# Fitting a minibinder to a helix and strand of Holliday junction resolvase

This site on a bacterial Holliday junction resolvase poses a mixed chemical problem. A helix displays leucines and aromatic rings among polar side chains, and a neighboring strand offers backbone hydrogen bonds. A binder has to cover the greasy surface without leaving buried polar groups unpaired.

Target sequence: MKQIFTIQGELPDFNSIIAASKQHWAQYYTFKQQYTNLVWLCARAALKPFQQFPVDFSIHWYCKDKRKDKDNISAGKKFILDGLIAARIIPSDSWRHVGNFEDKFYIDRANPRIVVSMTSQLPTETEETMETQPISET

Starting 77-residue minibinder: GLEKAKEMLSQMSEKQIKQFSFGLRTALVNIGIDTSNTVLKTREDIIKFIESLDDEQLKKVAKLIELYYDKIVKKQQ

Computed backbone of the complex, before any changes:
């Protein structure tokens, strides 16, 4: 099963998450909920629950410029996973439910956005596709 | 329907409207509704928007309003 959705604009990068985490815990919680709810709403609009696991992710990040490092940008997938779990598209972010990640980065100053493709597949024959390569793309 | 969606919007606080509107535009992109010439900041903006929708679009957007209302507004009451 393959599903796709788009997040218009940008998600918080790692530095923004760290800055928010230095505030009072209630303010940090509100910050996280704002973006989790945004993803939740997109997911409820466009997606249905997966029935086969794990689900592989291909995330295409269309950035407005090159000022942020790619690993900083891709920290935003935290909100993608949390929103999908809250929307019951996937049951959890455990090894059983979440497969591999692929990240691709592009520049689109006029229309920054994040395109999330999700593919459910049969369990792989190899164990190393699990915790040893959670995020990095080249 | 339209009248139920408007009732749910009327029961949201200004803070809840702001939170809903924050994600609404990007959610609409995912269901193929063009918002390029639409202002979606206030309760009145959202009401005018849903009044302009055809029946198929309204069904989808009214469902989003209901889902948000049930998750966030109803739980806080």

All structures and binding effects here are predicted by a model, and none is an experimental finding. Each round makes substitutions in the template, the best binder so far, which meets the target through its helices 2 and 4.

## Helix 4 and target Trp40

The first round makes I72F in helix 4, where the isoleucine only grazes target Asn37. The substitution is computed to be favorable and enters the template. Phe72 lies against target Asn37 and Trp40, though the gain could reflect either the ring's arrival or the isoleucine's removal.

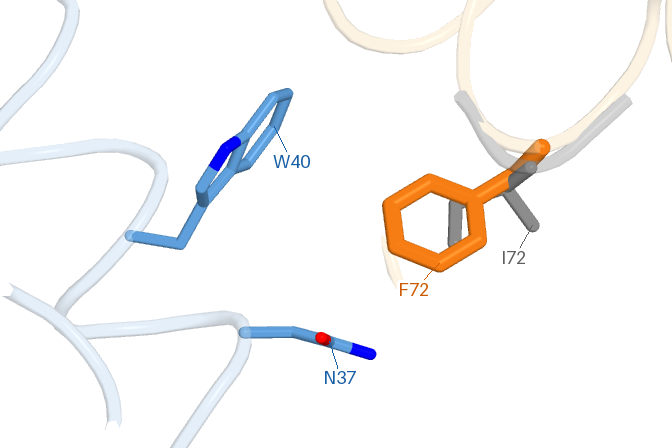
I72F beside target Asn37 and Trp40, with the old side chain gray, the new one orange and target residues blue. Each close-up shows one of several predicted models, with close polar atoms joined by dashes; the discussion ignores those that don't recur across predictions.

Y68K replaces a tyrosine that brushes target Trp40. By the model, this design is less likely to bind, so Tyr68 stays. The lysine skims target Asn37 and Trp40. Binder Lys71 gains a hydrogen bond to Asn37, but binder Asn30, Leu64 and Phe72 all lose some packing. A flexible, charged chain may support this patch less well than a ring.

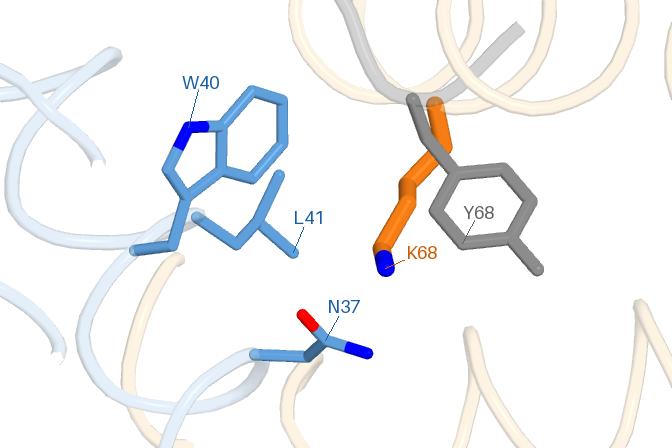
Y68K with target Asn37, Trp40 and Leu41.

F20W and K71R come together, at residues resting on target Leu41 and Trp40, respectively. The pair is computed to be unfavorable and is dropped. Arg71 keeps the Trp40 contact, joined by binder Leu67, while Trp20 hardly reaches Leu41. The bulkier indole may fit poorly, but the two effects cannot be separated.

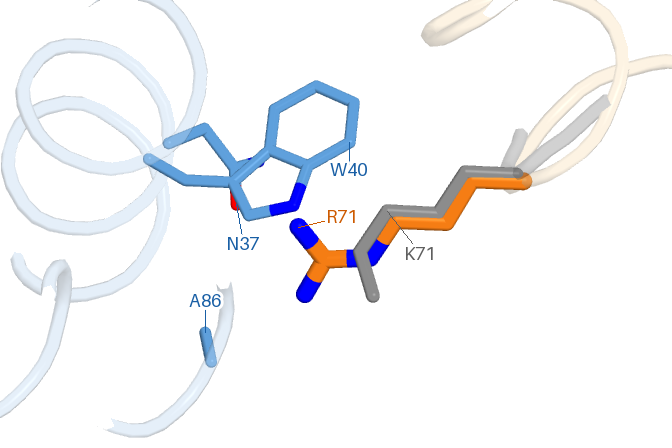
K71R with target Asn37, Trp40 and Ala86.

## Along the target helix

F22M alters the helix 2 ring lying on target Gln34, Tyr35 and Leu38, while K71I alters the lysine on target Trp40. Binding becomes far less likely, by the model, and neither is kept. The binder cannot be placed reliably, leaving no contacts to interpret.

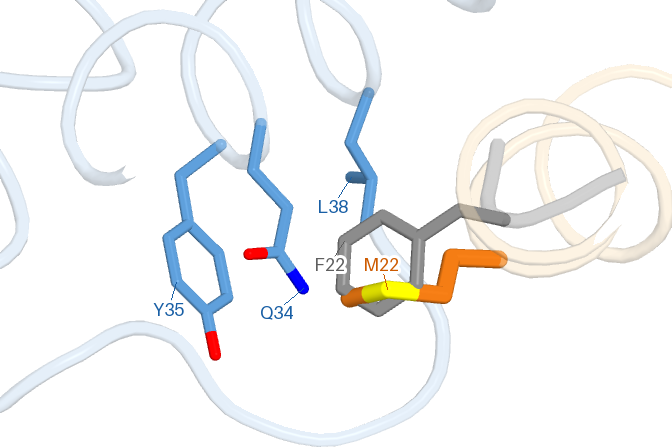
F22M with target Gln34, Tyr35 and Leu38.

F22E, on its own, replaces that same ring on target Gln34, Tyr35 and Leu38. The computed effect is unfavorable, and Phe22 remains. Glutamate loses Tyr35 and makes only glancing contact with the others, probably because a carboxylate is a poor cover for a largely nonpolar surface.

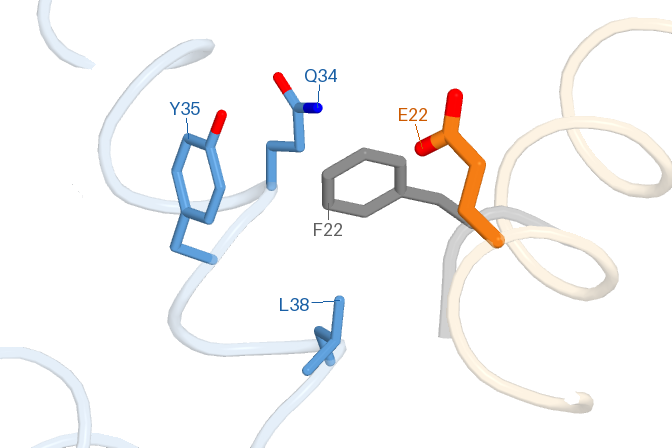
F22E with target Gln34, Tyr35 and Leu38.

Next come A27M and V29N. The alanine sits against target Leu41 and Cys42, and the valine against Gln8 of the target strand. Together they are computed to be strongly unfavorable, and the template stands. No dependable bound arrangement emerges. Methionine may crowd the target helix, although the asparagine could also contribute.

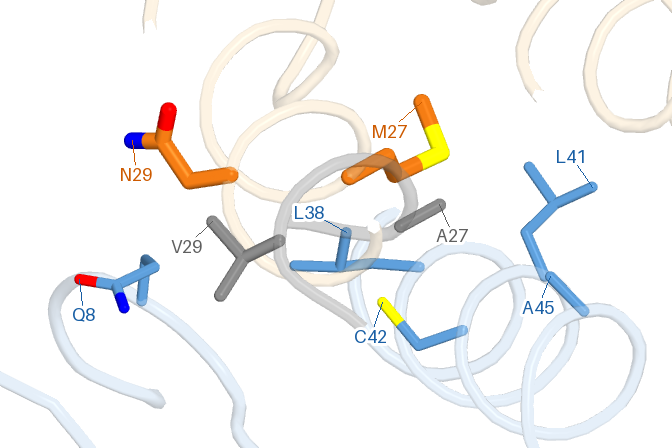
A27M and V29N with target Gln8, Leu38, Leu41, Cys42 and Ala45.

F72A removes the ring that contacts target Asn37 and Trp40. The model finds this design more likely to bind, and Ala72 is carried forward. It has no persistent target contact, and binder Asn30 loses its packing against target Ala46, so the contacts do not explain the gain. Both phenylalanine and alanine improve on the β-branched isoleucine, which suggests that this position may matter more to the binder's own helix than to the interface.

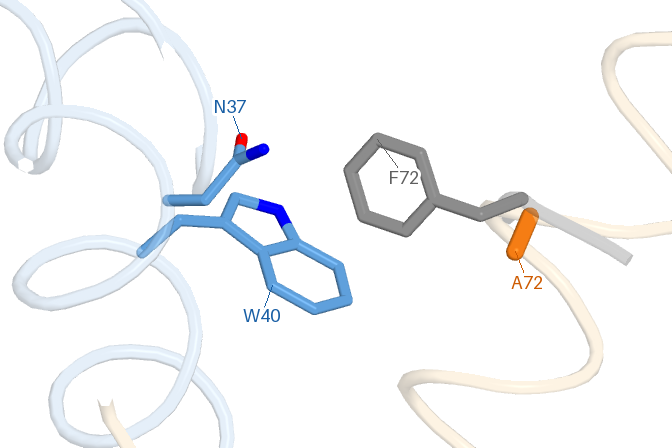
F72A with target Asn37 and Trp40.

L24V changes a residue with no lasting hold on the target, and A27L enlarges the alanine on target Leu41 and Cys42. This combination is much less likely to bind, by the model, and is set aside. Its placement is uncertain. Crowding at position 27 is plausible, but Val24 might also disturb the binder's fold.

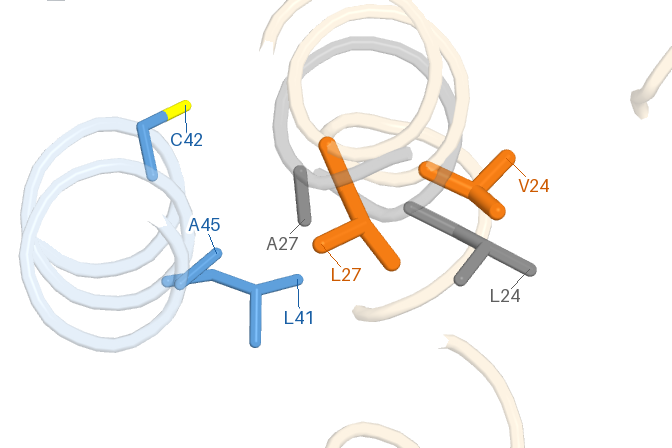
A27L and L24V with target Leu41, Cys42 and Ala45.

G23E adds a side chain where glycine lightly touches target Leu38 and Leu41. It is computed to be highly unfavorable, so Gly23 stays. Glu23 meets target Asn37 and Leu38, and binder Thr26 and Asn30 gain contacts, but binder Phe20 comes off Leu41. Glycine probably allows a close approach of the helices that a charged side chain disrupts.

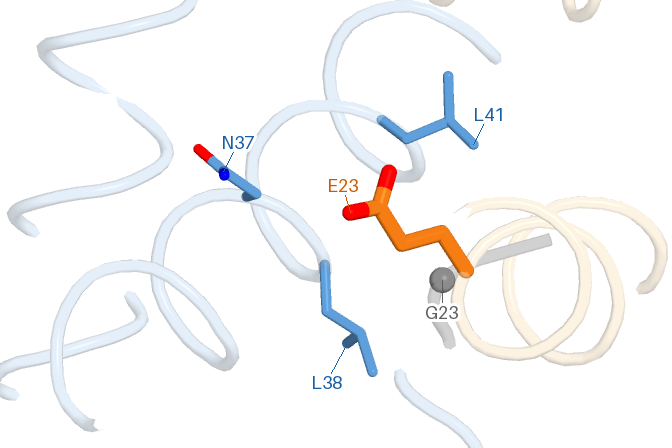
G23E with target Asn37, Leu38 and Leu41.

In helix 4, L64M replaces a leucine that now leans on target Leu41. The model makes binding far less likely, and the leucine is retained. Met64 reaches both Leu41 and target Ala45, and binder Thr26 gains packing on target Gln8, so the contacts offer no explanation for the loss.

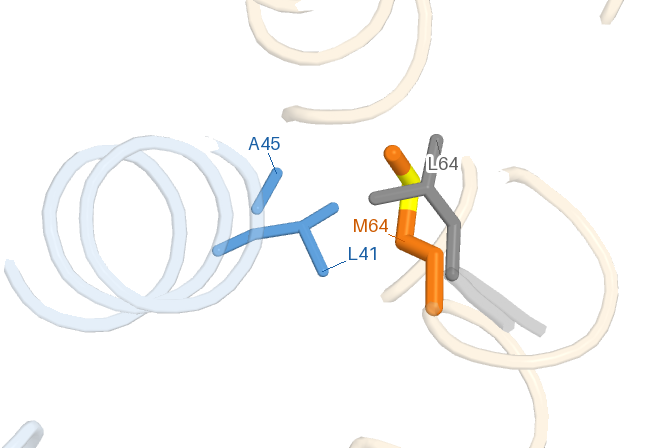
L64M with target Leu41 and Ala45.

A27I changes only the alanine facing target Leu41 and Cys42. The substitution is computed to be very unfavorable and is discarded. Again there is no reliable placement, and here position 27 alone is responsible. The likely reason is a space that takes a methyl group and little more, however hydrophobic its surroundings.

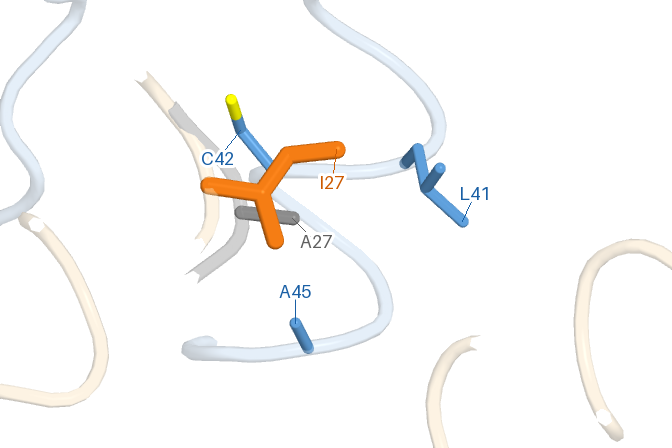
A27I with target Leu41, Cys42 and Ala45.

## Around target Gln34 and Asn37

Q19S shortens a glutamine lying against target Asn37. Predicted binding is essentially unchanged, and the template keeps Gln19. Serine only just reaches Asn37, which suggests that this polar edge contact contributes little.

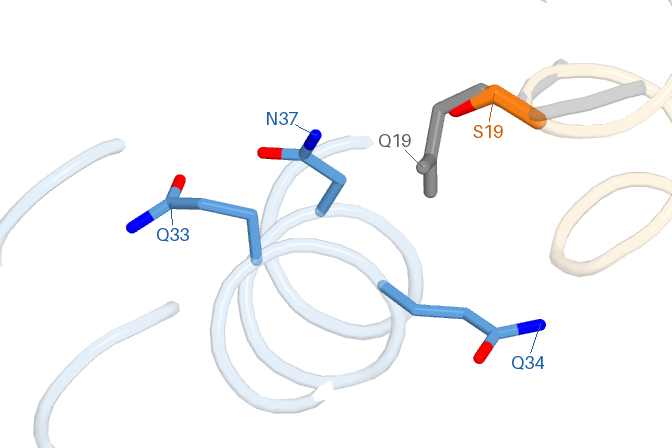
Q19S with target Gln33, Gln34 and Asn37.

F22W enlarges the ring on target Gln34, Tyr35 and Leu38. By the model, the result is much less likely to bind, and it is not adopted. Trp22 touches the same residues, while binder Asn30 and Leu67 add contacts with target Ala46 and Trp40, respectively. These contacts do not account for the penalty, which may come from the indole's size or shape.

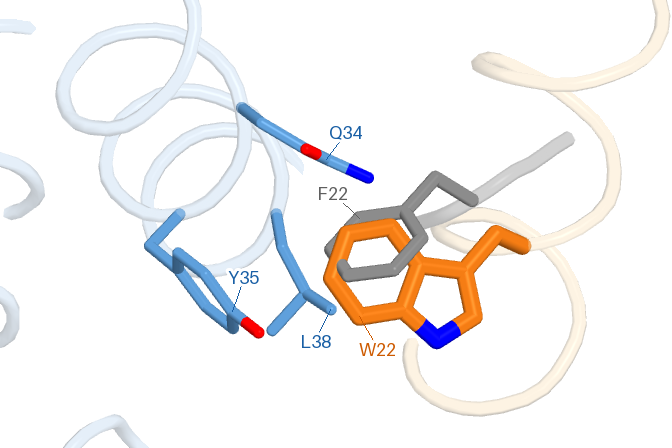
F22W with target Gln34, Tyr35 and Leu38.

F22Y adds a hydroxyl to the phenyl ring on that same patch. The computed effect is strongly unfavorable, leaving Phe22 in place. Tyrosine keeps the local contacts, but those near the strand rearrange. Despite some new packing there, binder Thr26 loses its hydrogen bond to the target Gln8 backbone and its contact with target Cys42, and binder Asn30 leaves target Phe5. Accommodating the hydroxyl may shift helix 2.

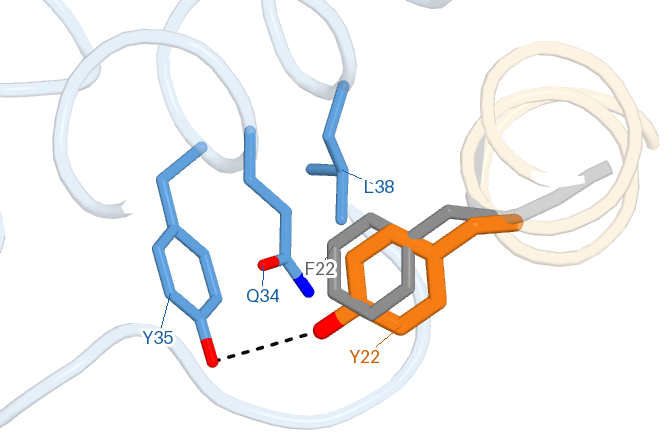
F22Y with target Gln34, Tyr35 and Leu38.

## Target Leu41 and the neighboring surfaces

F20M and A27V alter residues that both contact target Leu41, with the alanine also touching target Cys42. The pair is computed to be very unfavorable, and neither goes forward. The model settles on no trustworthy complex. Met20 may share the blame, but the result matches every other design that enlarges Ala27.

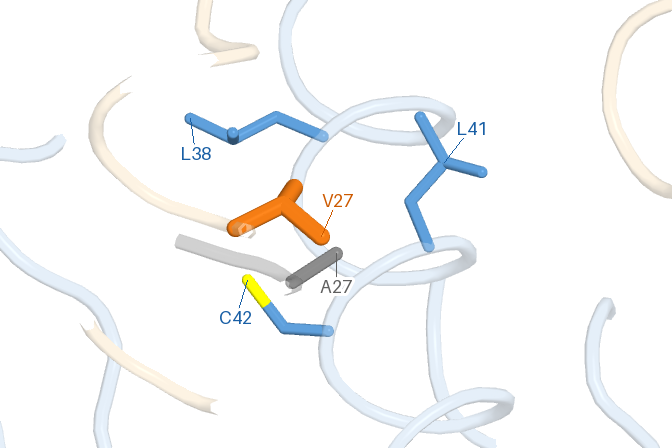
A27V with target Leu38, Leu41 and Cys42.

T26S arrives with Y68W. The threonine hydrogen-bonds to the target Gln8 backbone and rests on target Leu38 and Cys42, while the tyrosine skims target Trp40 and Leu41. This design is more likely to bind, by the model, and both substitutions join the template.

Ser26 keeps the hydrogen bond and now lies against Gln8, while Trp68 spreads across target Asn37, Trp40 and Leu41. Binder Val29 and Asn30 pick up target Thr6 and Ala46, respectively, as binder Ala27 loses Cys42. The indole may cover the helix more fully, and serine may ease the fit at the strand, but neither is tested alone.

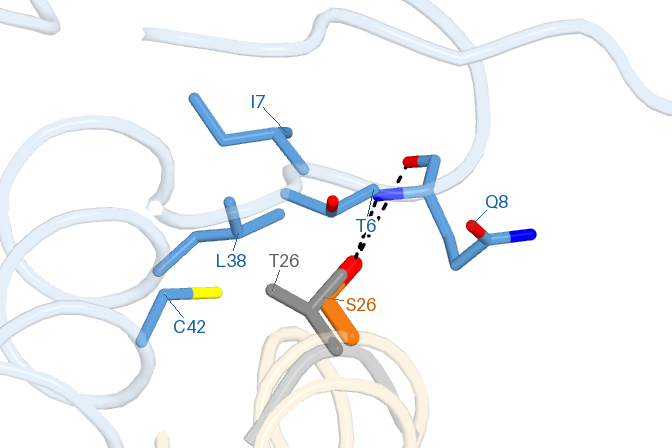
T26S with target Thr6, Ile7, Gln8, Leu38 and Cys42.

F22Q and W68L replace the phenyl ring on target Gln34, Tyr35 and Leu38 and the indole on target Asn37, Trp40 and Leu41. Modelled binding becomes far less likely, so both rings stay. Gln22 merely brushes Gln34 and Leu38, and Leu68 retains only Leu41. Binder Phe20 and Leu64 also lose Leu41, with Leu64 moving to target Ala45. Lost aromatic coverage at either position could be the cause.

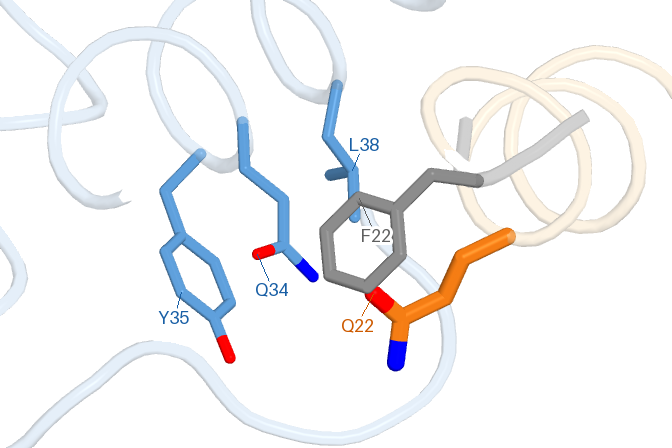
F22Q with target Gln34, Tyr35 and Leu38.

## The whole interface

The best design carries T26S, Y68W and I72A, the last reached by way of phenylalanine. By the model it is far more likely to bind than the starting design, and its interface is predicted with confidence.

Final sequence: GLEKAKEMLSQMSEKQIKQFSFGLRSALVNIGIDTSNTVLKTREDIIKFIESLDDEQLKKVAKLIELWYDKAVKKQQ

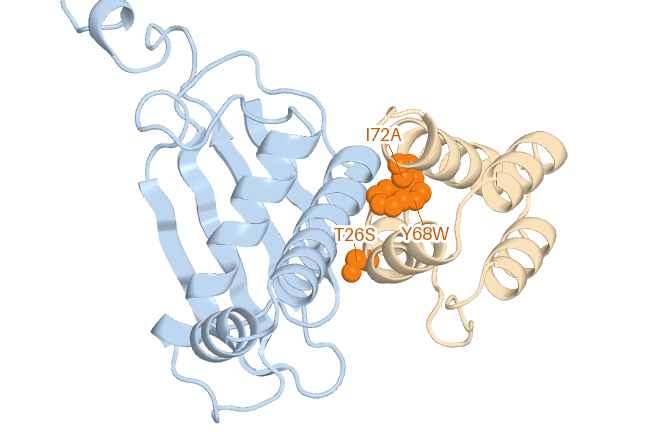
The final complex, with the target pale blue, the binder pale orange and side chains that differ from the start as orange spheres.

The predictions favor a binder that lays aromatic rings along the target helix and keeps small residues where the helices come closest. Binder Phe22 covers target Gln34, Tyr35 and Leu38, and binder Trp68, introduced together with Ser26, covers target Asn37, Trp40 and Leu41. Binder Phe20, Ala27 and Leu64 also gather around Leu41, with binder Gly23 apparently leaving room for the approach.

At the strand, the favored design uses short polar side chains, with binder Ser26 and Asn30 hydrogen-bonding to the backbone of target Gln8 and Thr6, respectively. At the edges, binder position 19 accepts glutamine or serine, and alanine is enough at 72.

The predictions argue against enlarging binder Ala27, putting glutamate at 22 or 23, or putting lysine at 68. Even conservative substitutions, such as tyrosine or tryptophan at 22 and methionine at 64, are computed to be strongly unfavorable despite keeping their local contacts. This surface appears to reward a precise fit more than added bulk.